# Design review of a nanobody against a DUF3303 family protein

The binder covered a patch where a helical stretch lies beside a β-strand on the target, a DUF3303 family protein from a Saprospiraceae bacterium. This surface mixes nonpolar side chains with polar and acidic ones, and the starting nanobody reached it with all three binding loops, CDR1, CDR2 and CDR3. Every structure and every shift in binding described here came from computation, not experiment.

Target sequence: MTFLVIEKFNKDKIKLLYQRLEKEGRLMPEGIEYISSWIDIDITTCYQIVKGANIGQIQEWLTRWAGFAEFEIIPVIDSATASKIVLSEESQELKFC

Starting design: QVQLQESGGGLVQAGGSLRLSCAASGRTFSIYLMGWFRKAPGKEREFVAAIRWVKGTTYYADSVKGRFAFSRDNAKNTVYLQMNSLKPEDTAVYYCVAQTKIRAGVEDEDGYDYWGQGTQVTVSS

The predicted pose of the binder on its target:
């Protein structure tokens, strides 16, 4: 499954977060795959895309970082998949018409 | 969004037991922690216990450790707080809480995004 992780930095810990990242990597458990990450221009929030088997794996990974940010985890699909779901089903079977 | 419904409060004699229940509904897949806080008259709200929703790891305040046991039934989206060896100082309104955004500090009330209405527990001497 693919997850969007929204990471609101603790502003007092941003430098420490990036120092740890440089030294130790993302500290991902086995089975989590990094895809991409994007930071807002003011460096307050990271939007990270990862793959994992379930939300519990993602939660376990993020506990290793809990002092540096707060984290929200959102299951997501890519745009092509969303398009296939919306366009390939009858409008009454698809509640998003 | 997550909704929480407590039950199981009541009046009990000191040394007795009660079991609190909290049923979660809505986007329960997003829950990281479930927990209990309590508020006694004239006191600040205090942490009682928490449980990792998926992993099942439990956390207890020192004042209840060994007397209270927190468990979950994920098939029913429900958590239970078994309260044994109750004391008059356990008298409080007990609030079920849920955390959906992961933060440091299990015992910080500001870390919990959703709160139930509360259930009264009264322990008579």
């Amino acid at each position: 499954m693919t997850f969007l992780v929204i990471e609101k930095f603790n502003k007092d810990k941003i430098k420490l977060l990036y120092q740890r990242l440089e030294k130790e990597g993302r500290l991902m458990p086995e089975g989590i795959e990094y895809i991409s990450s994007w930071i807002d221009i003011d460096i307050t929030t990271c939007y990270q895309i990862v793959k994992g088997a379930n939300i519990g794996q993602i939660q376990e990974w993020l506990t290793r970082w809990a002092g540096f940010a707060e984290f929200e985890i959102i299951p997501v699909i890519d745009s092509a998949t969303a398009s296939k779901i919306v366009l390939s089903e009858e409008s009454q079977e698809l509640k998003f018409c | 969004q997550v909704q929480l419904q407590e039950s199981g409060g009541g009046l009990v004699q000191a040394g007795g037991s009660l079991r609190l229940s909290c049923a979660a509904s809505g986007r329960t897949f997003s829950i990281y922690l479930m927990g209990w806080f309590r508020k006694a008259p004239g006191k600040e709200r205090e942490f009682v216990a928490a449980i990792r929703w998926v992993k099942g790891t439990t956390y207890y305040a020192d004042s209840v450790k060994g007397r209270f046991a927190f468990s979950r039934d994920n098939a029913k989206n429900t958590v239970y707080l078994q309260m044994n060896s109750l004391k008059p100082e356990d008298t409080a309104v007990y609030y079920c809480v849920a955390q959906t955004k992961i933060r440091a500090g299990v015992e910080d009330e500001d870390g919990y995004d959703y709160w139930g209405q509360g259930t009264q527990v009264t322990v008579s001497s």

Residues are numbered sequentially along each chain, not by an antibody scheme. Each step changed the working design, meaning the best binder so far.

Step 1. V54→G removed a CDR2 side chain that rested on target G56. Computed against the working design, the change was about flat for binding and was not kept. G54 had no stable contact, and several contacts shifted in the other loops. The valine probably contributed little.

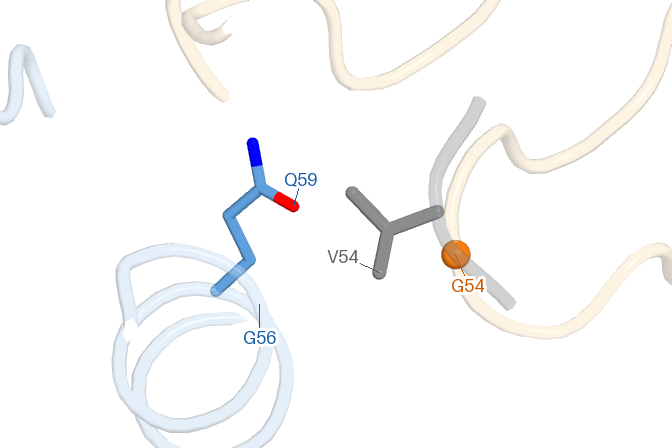
V54→G near target G56 and Q59, with the old side chain in gray, the new one in orange and target residues in blue. Here and below, any dashes link polar atoms that lie close in one sampled model; the text goes by what most predictions agree on, which may be fewer bonds.

Step 2. Y32→Q replaced a CDR1 ring lying against target Q59 and T63. Carrying it, the binder was predicted to be severely impaired relative to the working design. No reliable binding position emerged, suggesting that glutamine could not replace the ring's broad contact with the helix.

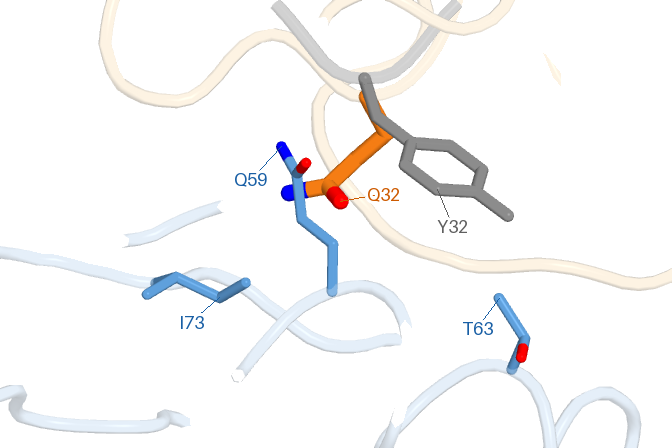
Y32→Q near target Q59, T63 and I73.

Step 3. K101→Y/I102→H altered CDR3, where K101 touched target E72, and I102 sat against target Q59, L62 and F71, making a backbone hydrogen bond with the last. With both in place, the modelled binder fell far short of the working design. It could not be placed with confidence. Histidine may have suited the largely nonpolar site poorly, but neither change was tested alone.

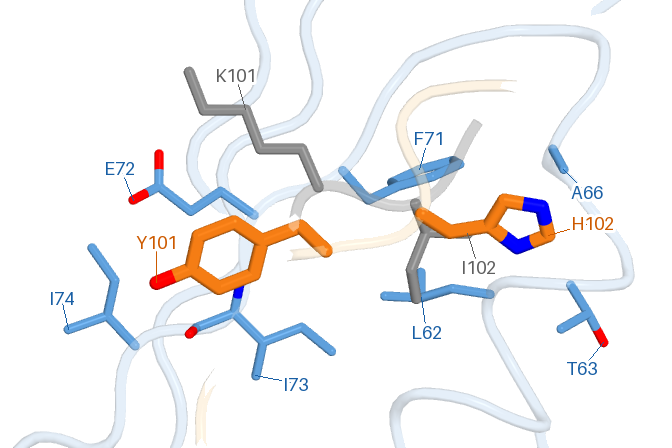
K101→Y/I102→H overlaid on the earlier pose, near target L62, T63, F71 and E72.

Step 4. I102→Q/R103→L replaced that same isoleucine and the arginine that formed a salt bridge with target E70. With these swapped in, the binder ended up much weaker than the working design in the prediction. Its position was uncertain. Added polarity at 102, lost charge at 103, or both could have been responsible.

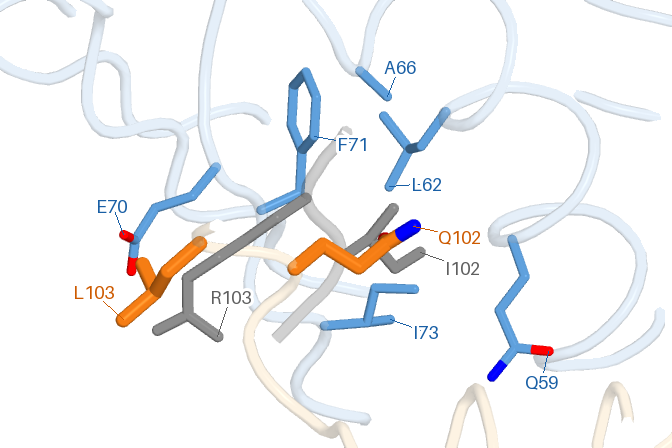
I102→Q/R103→L overlaid on the earlier pose, near target Q59, L62, E70 and F71.

Step 5. K101→E/R103→H changed the two basic residues facing target E72 and E70, respectively. The pair rendered predicted binding far less potent than the working design's. No dependable complex emerged. Trading two positive charges for an acid and a mostly neutral histidine plausibly set the loop at odds with the acidic strand.

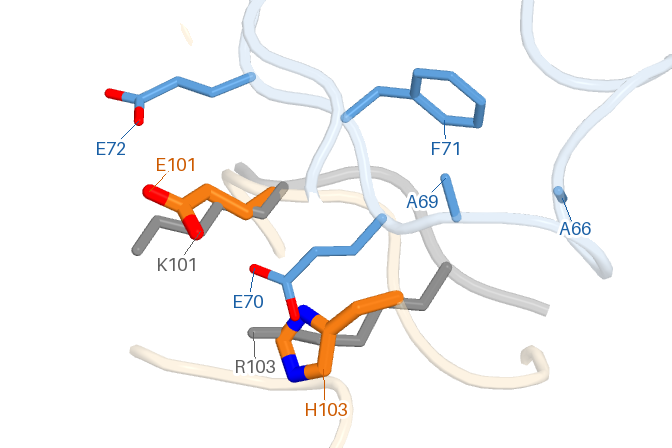
K101→E/R103→H overlaid on the earlier pose, near target E70, F71 and E72.

Step 6. I102→T changed only the residue lodged among target Q59, L62 and F71. Against the working design, the computed effect was strongly negative for binding. The binder had no trustworthy placement. Threonine is branched like isoleucine but carries a hydroxyl, which was probably costly to bury between helix and strand.

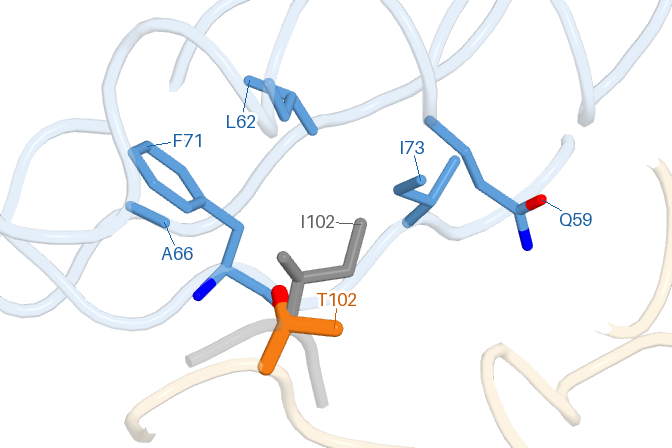
I102→T overlaid on the earlier pose, near target Q59, L62 and F71.

Step 7. A104→R lengthened a CDR3 side chain that touched target A66. Carrying it, the binder was impaired in predicted binding relative to the working design. R104 contacted target A66 and G67 and hydrogen-bonded to the former's backbone, while binder K101 reached target E70. These added contacts did not explain the loss, though confining a long, charged side chain may have cost more than they returned.

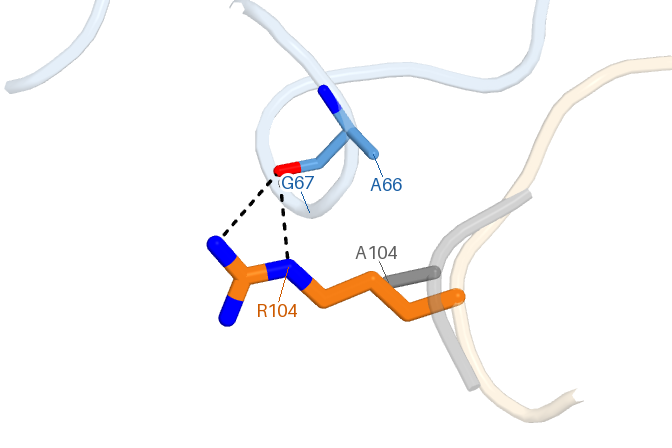
A104→R near target A66 and G67.

Step 8. S30→K/I102→R replaced a CDR1 serine that grazed target I55 and the isoleucine against target Q59, L62 and F71. With both in place, the binder was predicted to underperform the working design by a wide margin. Its placement was unresolved. A bulky charge at 102 was a plausible cause, although the lysine's share was unknown.

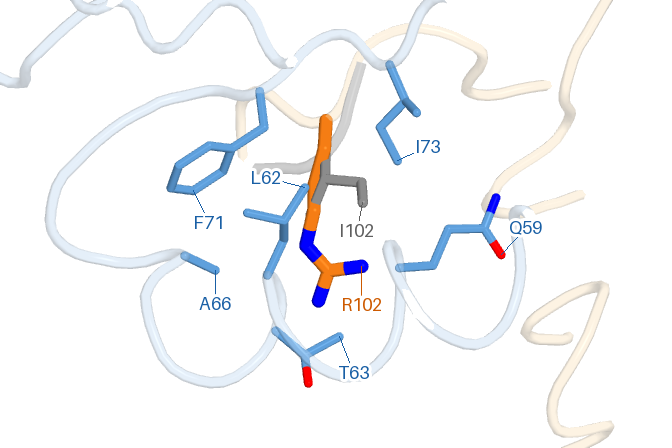
I102→R overlaid on the earlier pose, near target Q59, L62, T63 and F71.

Step 9. V54→N put an amide where valine had met target G56. With it swapped in, the binder came out stronger in the prediction and became the working design. N54 hydrogen-bonded to target Q59, binder F29 met target I55, and binder K101 met target E70, while the binder's R103 salt bridge and A104 contact dropped away. Since glycine had been neutral here, the new hydrogen bond was a likely source of the gain.

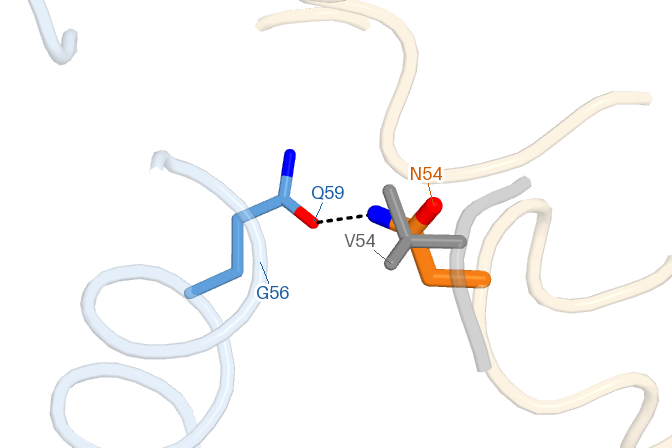
V54→N near target G56 and Q59.

Step 10. R103→D reversed the charge of a residue that still lay against target E70. This left the binder far less potent than the working design in computed binding. No convincing pose was found, consistent with repulsion between two acids as well as loss of the arginine's packing.

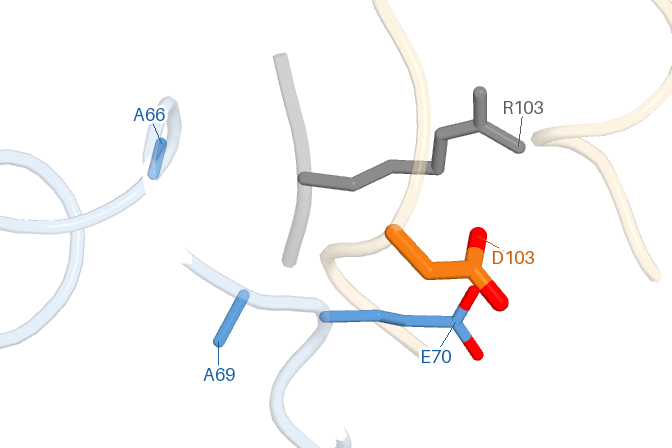
R103→D overlaid on the earlier pose, near target A66, A69 and E70.

Step 11. I102→V trimmed one carbon from the side chain against target Q59, L62 and F71. Computed against the working design, the change was positive for binding and was carried forward. V102 kept those contacts and the backbone bond, and added target T63. Binder N54 met target G56, and binder R103 regained its salt bridge to target E70 as K101 lost contact there. Valine probably fitted more comfortably while staying nonpolar, unlike the similarly sized threonine.

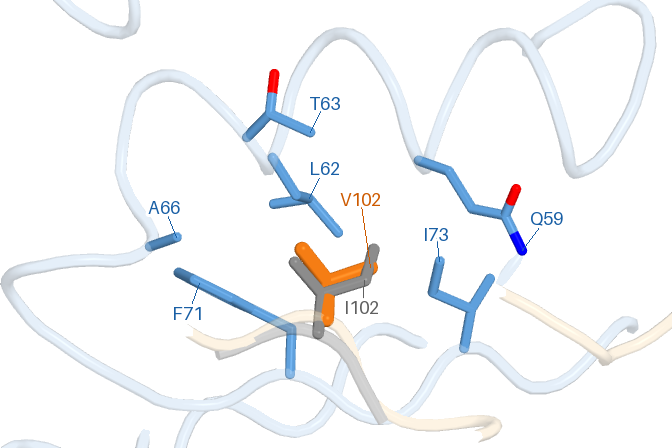
I102→V near target Q59, L62, T63 and F71.

Step 12. R52→L/R103→L replaced arginines in CDR2 and CDR3 that formed salt bridges with target E60 and E70, respectively. Carrying both, the binder was expected to bind far worse than the working design. It could not be positioned reliably. Leucine cannot pair with either acid, which probably mattered, but this step did not separate the two losses.

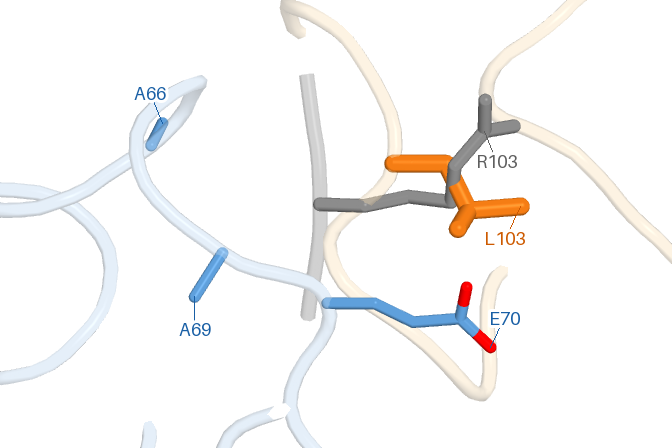
R103→L near target A66, A69 and E70.

Step 13. A104→P replaced an alanine that by then only brushed target A66. With proline in place, the modelled binder trailed the working design badly. P104 did pack against target A66, so the contacts offered no explanation. Proline restricts the backbone and lacks an amide hydrogen; together with the arginine result, this suggested a need for a small residue that leaves the loop unstrained.

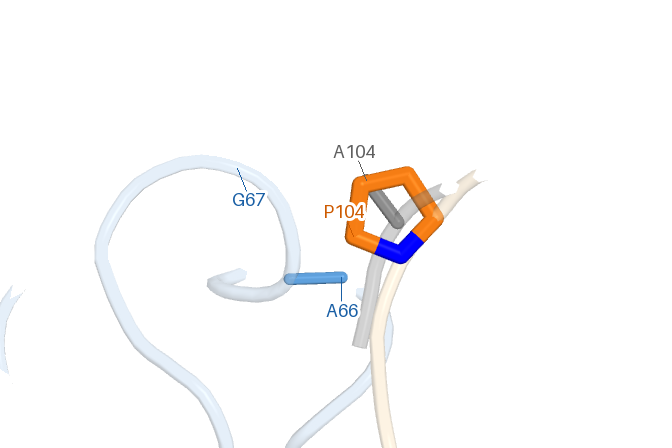
A104→P near target A66 and G67.

Step 14. F29→Y/S30→Y altered CDR1, where F29 rested on target P75 and S30 skimmed target I55 and Q59. With both swapped in, the binder ended up stronger in the prediction and replaced the working design. Y29 lay against target I55 and P75 and hydrogen-bonded to the I55 backbone, while Y30 also met target P75. Binder A104 regained target A66, and binder K101 left target E72. Wider aromatic coverage and the new bond may both have helped, but neither tyrosine could be credited alone.

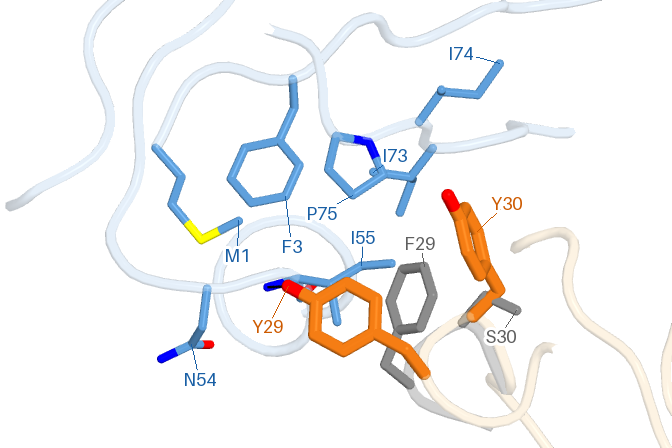
F29→Y/S30→Y near target M1, F3, I55 and P75.

Step 15. D110→E lengthened a CDR3 acid that had no lasting contact with the target. It rendered predicted binding neither appreciably more nor less potent than the working design's, and was not kept. E110 also stayed clear of the target, which probably explained the indifference.

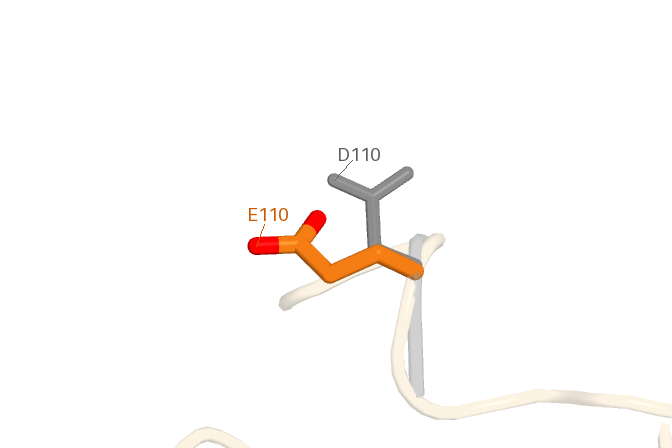
D110→E, with no target residue near enough to be drawn.

Step 16. R103→L, this time alone, replaced the arginine lying along target E70. Against the working design, the computed result was sharply negative for binding. No credible placement emerged. Nonpolar bulk apparently could not stand in for a long, positive side chain beside this acid.

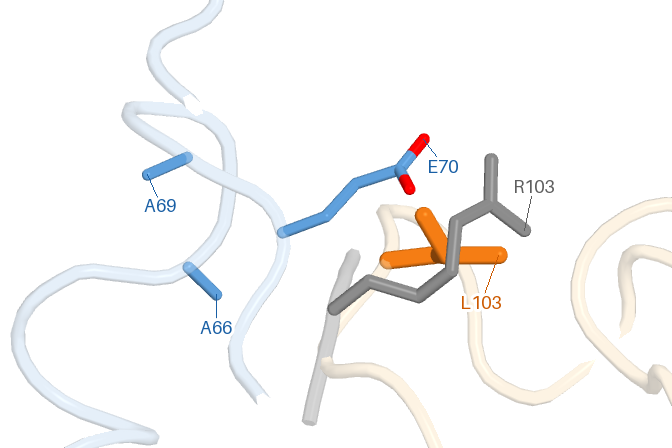
R103→L near target A66, A69 and E70.

Step 17. Y29→K replaced the ring that covered target I55 and P75 and bonded to the I55 backbone. Carrying lysine, the binder was predicted to be impaired relative to the working design. K29 only grazed target I55, binder A104 lost target A66, and binder K101 returned to target E72. Losing both the ring's packing and its hydrogen bond was the likely cost.

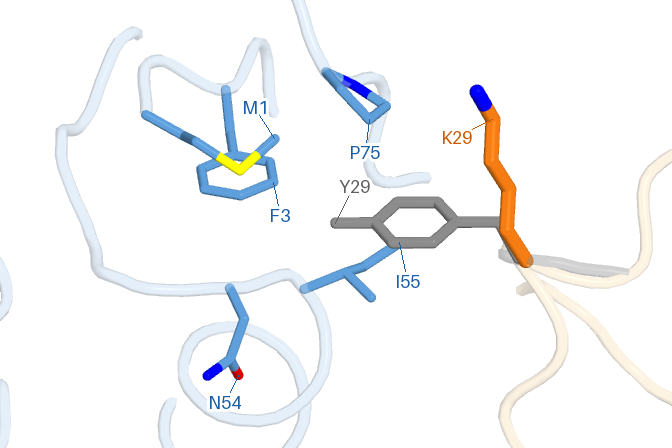
Y29→K near target M1, F3, I55 and P75.

The best design overall came from step 14 and carried F29→Y/S30→Y/V54→N/I102→V. It was predicted to bind far better than the starting design, with moderate confidence in the modelled interface.

Final design: QVQLQESGGGLVQAGGSLRLSCAASGRTYYIYLMGWFRKAPGKEREFVAAIRWNKGTTYYADSVKGRFAFSRDNAKNTVYLQMNSLKPEDTAVYYCVAQTKVRAGVEDEDGYDYWGQGTQVTVSS

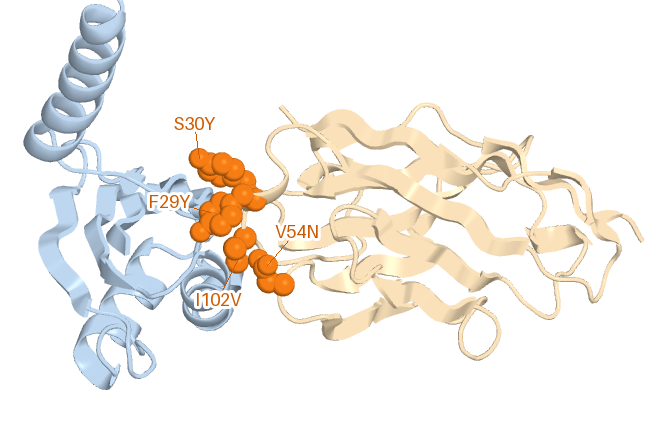
The final complex, with the target in pale blue, the binder in pale orange and side chains that differ from the start as orange spheres.

On this target, the predictions favored a compact, nonpolar residue at binder position 102, set against target Q59, L62, T63 and F71 and paired with the F71 backbone. Valine did best, followed by isoleucine. Around it they favored arginine at 103 beside target E70, and alanine at 104, which in the final model shared a backbone hydrogen bond with target A66. Binder K101 ended in a salt bridge with target E70, though it was never changed alone.

In the other loops, the predictions favored tyrosine at 32 over target Q59 and T63, the tyrosine pair at 29 and 30 near target I55 and P75, and asparagine at 54 bonding to target Q59. The backbone of binder I31 also bonded to that glutamine, and binder R52 and K55 paired with target E60, but their individual worth was untested. The predictions argued against polar or charged residues at 102, leucine or aspartate at 103, arginine or proline at 104, and giving up the rings at 29 or 32.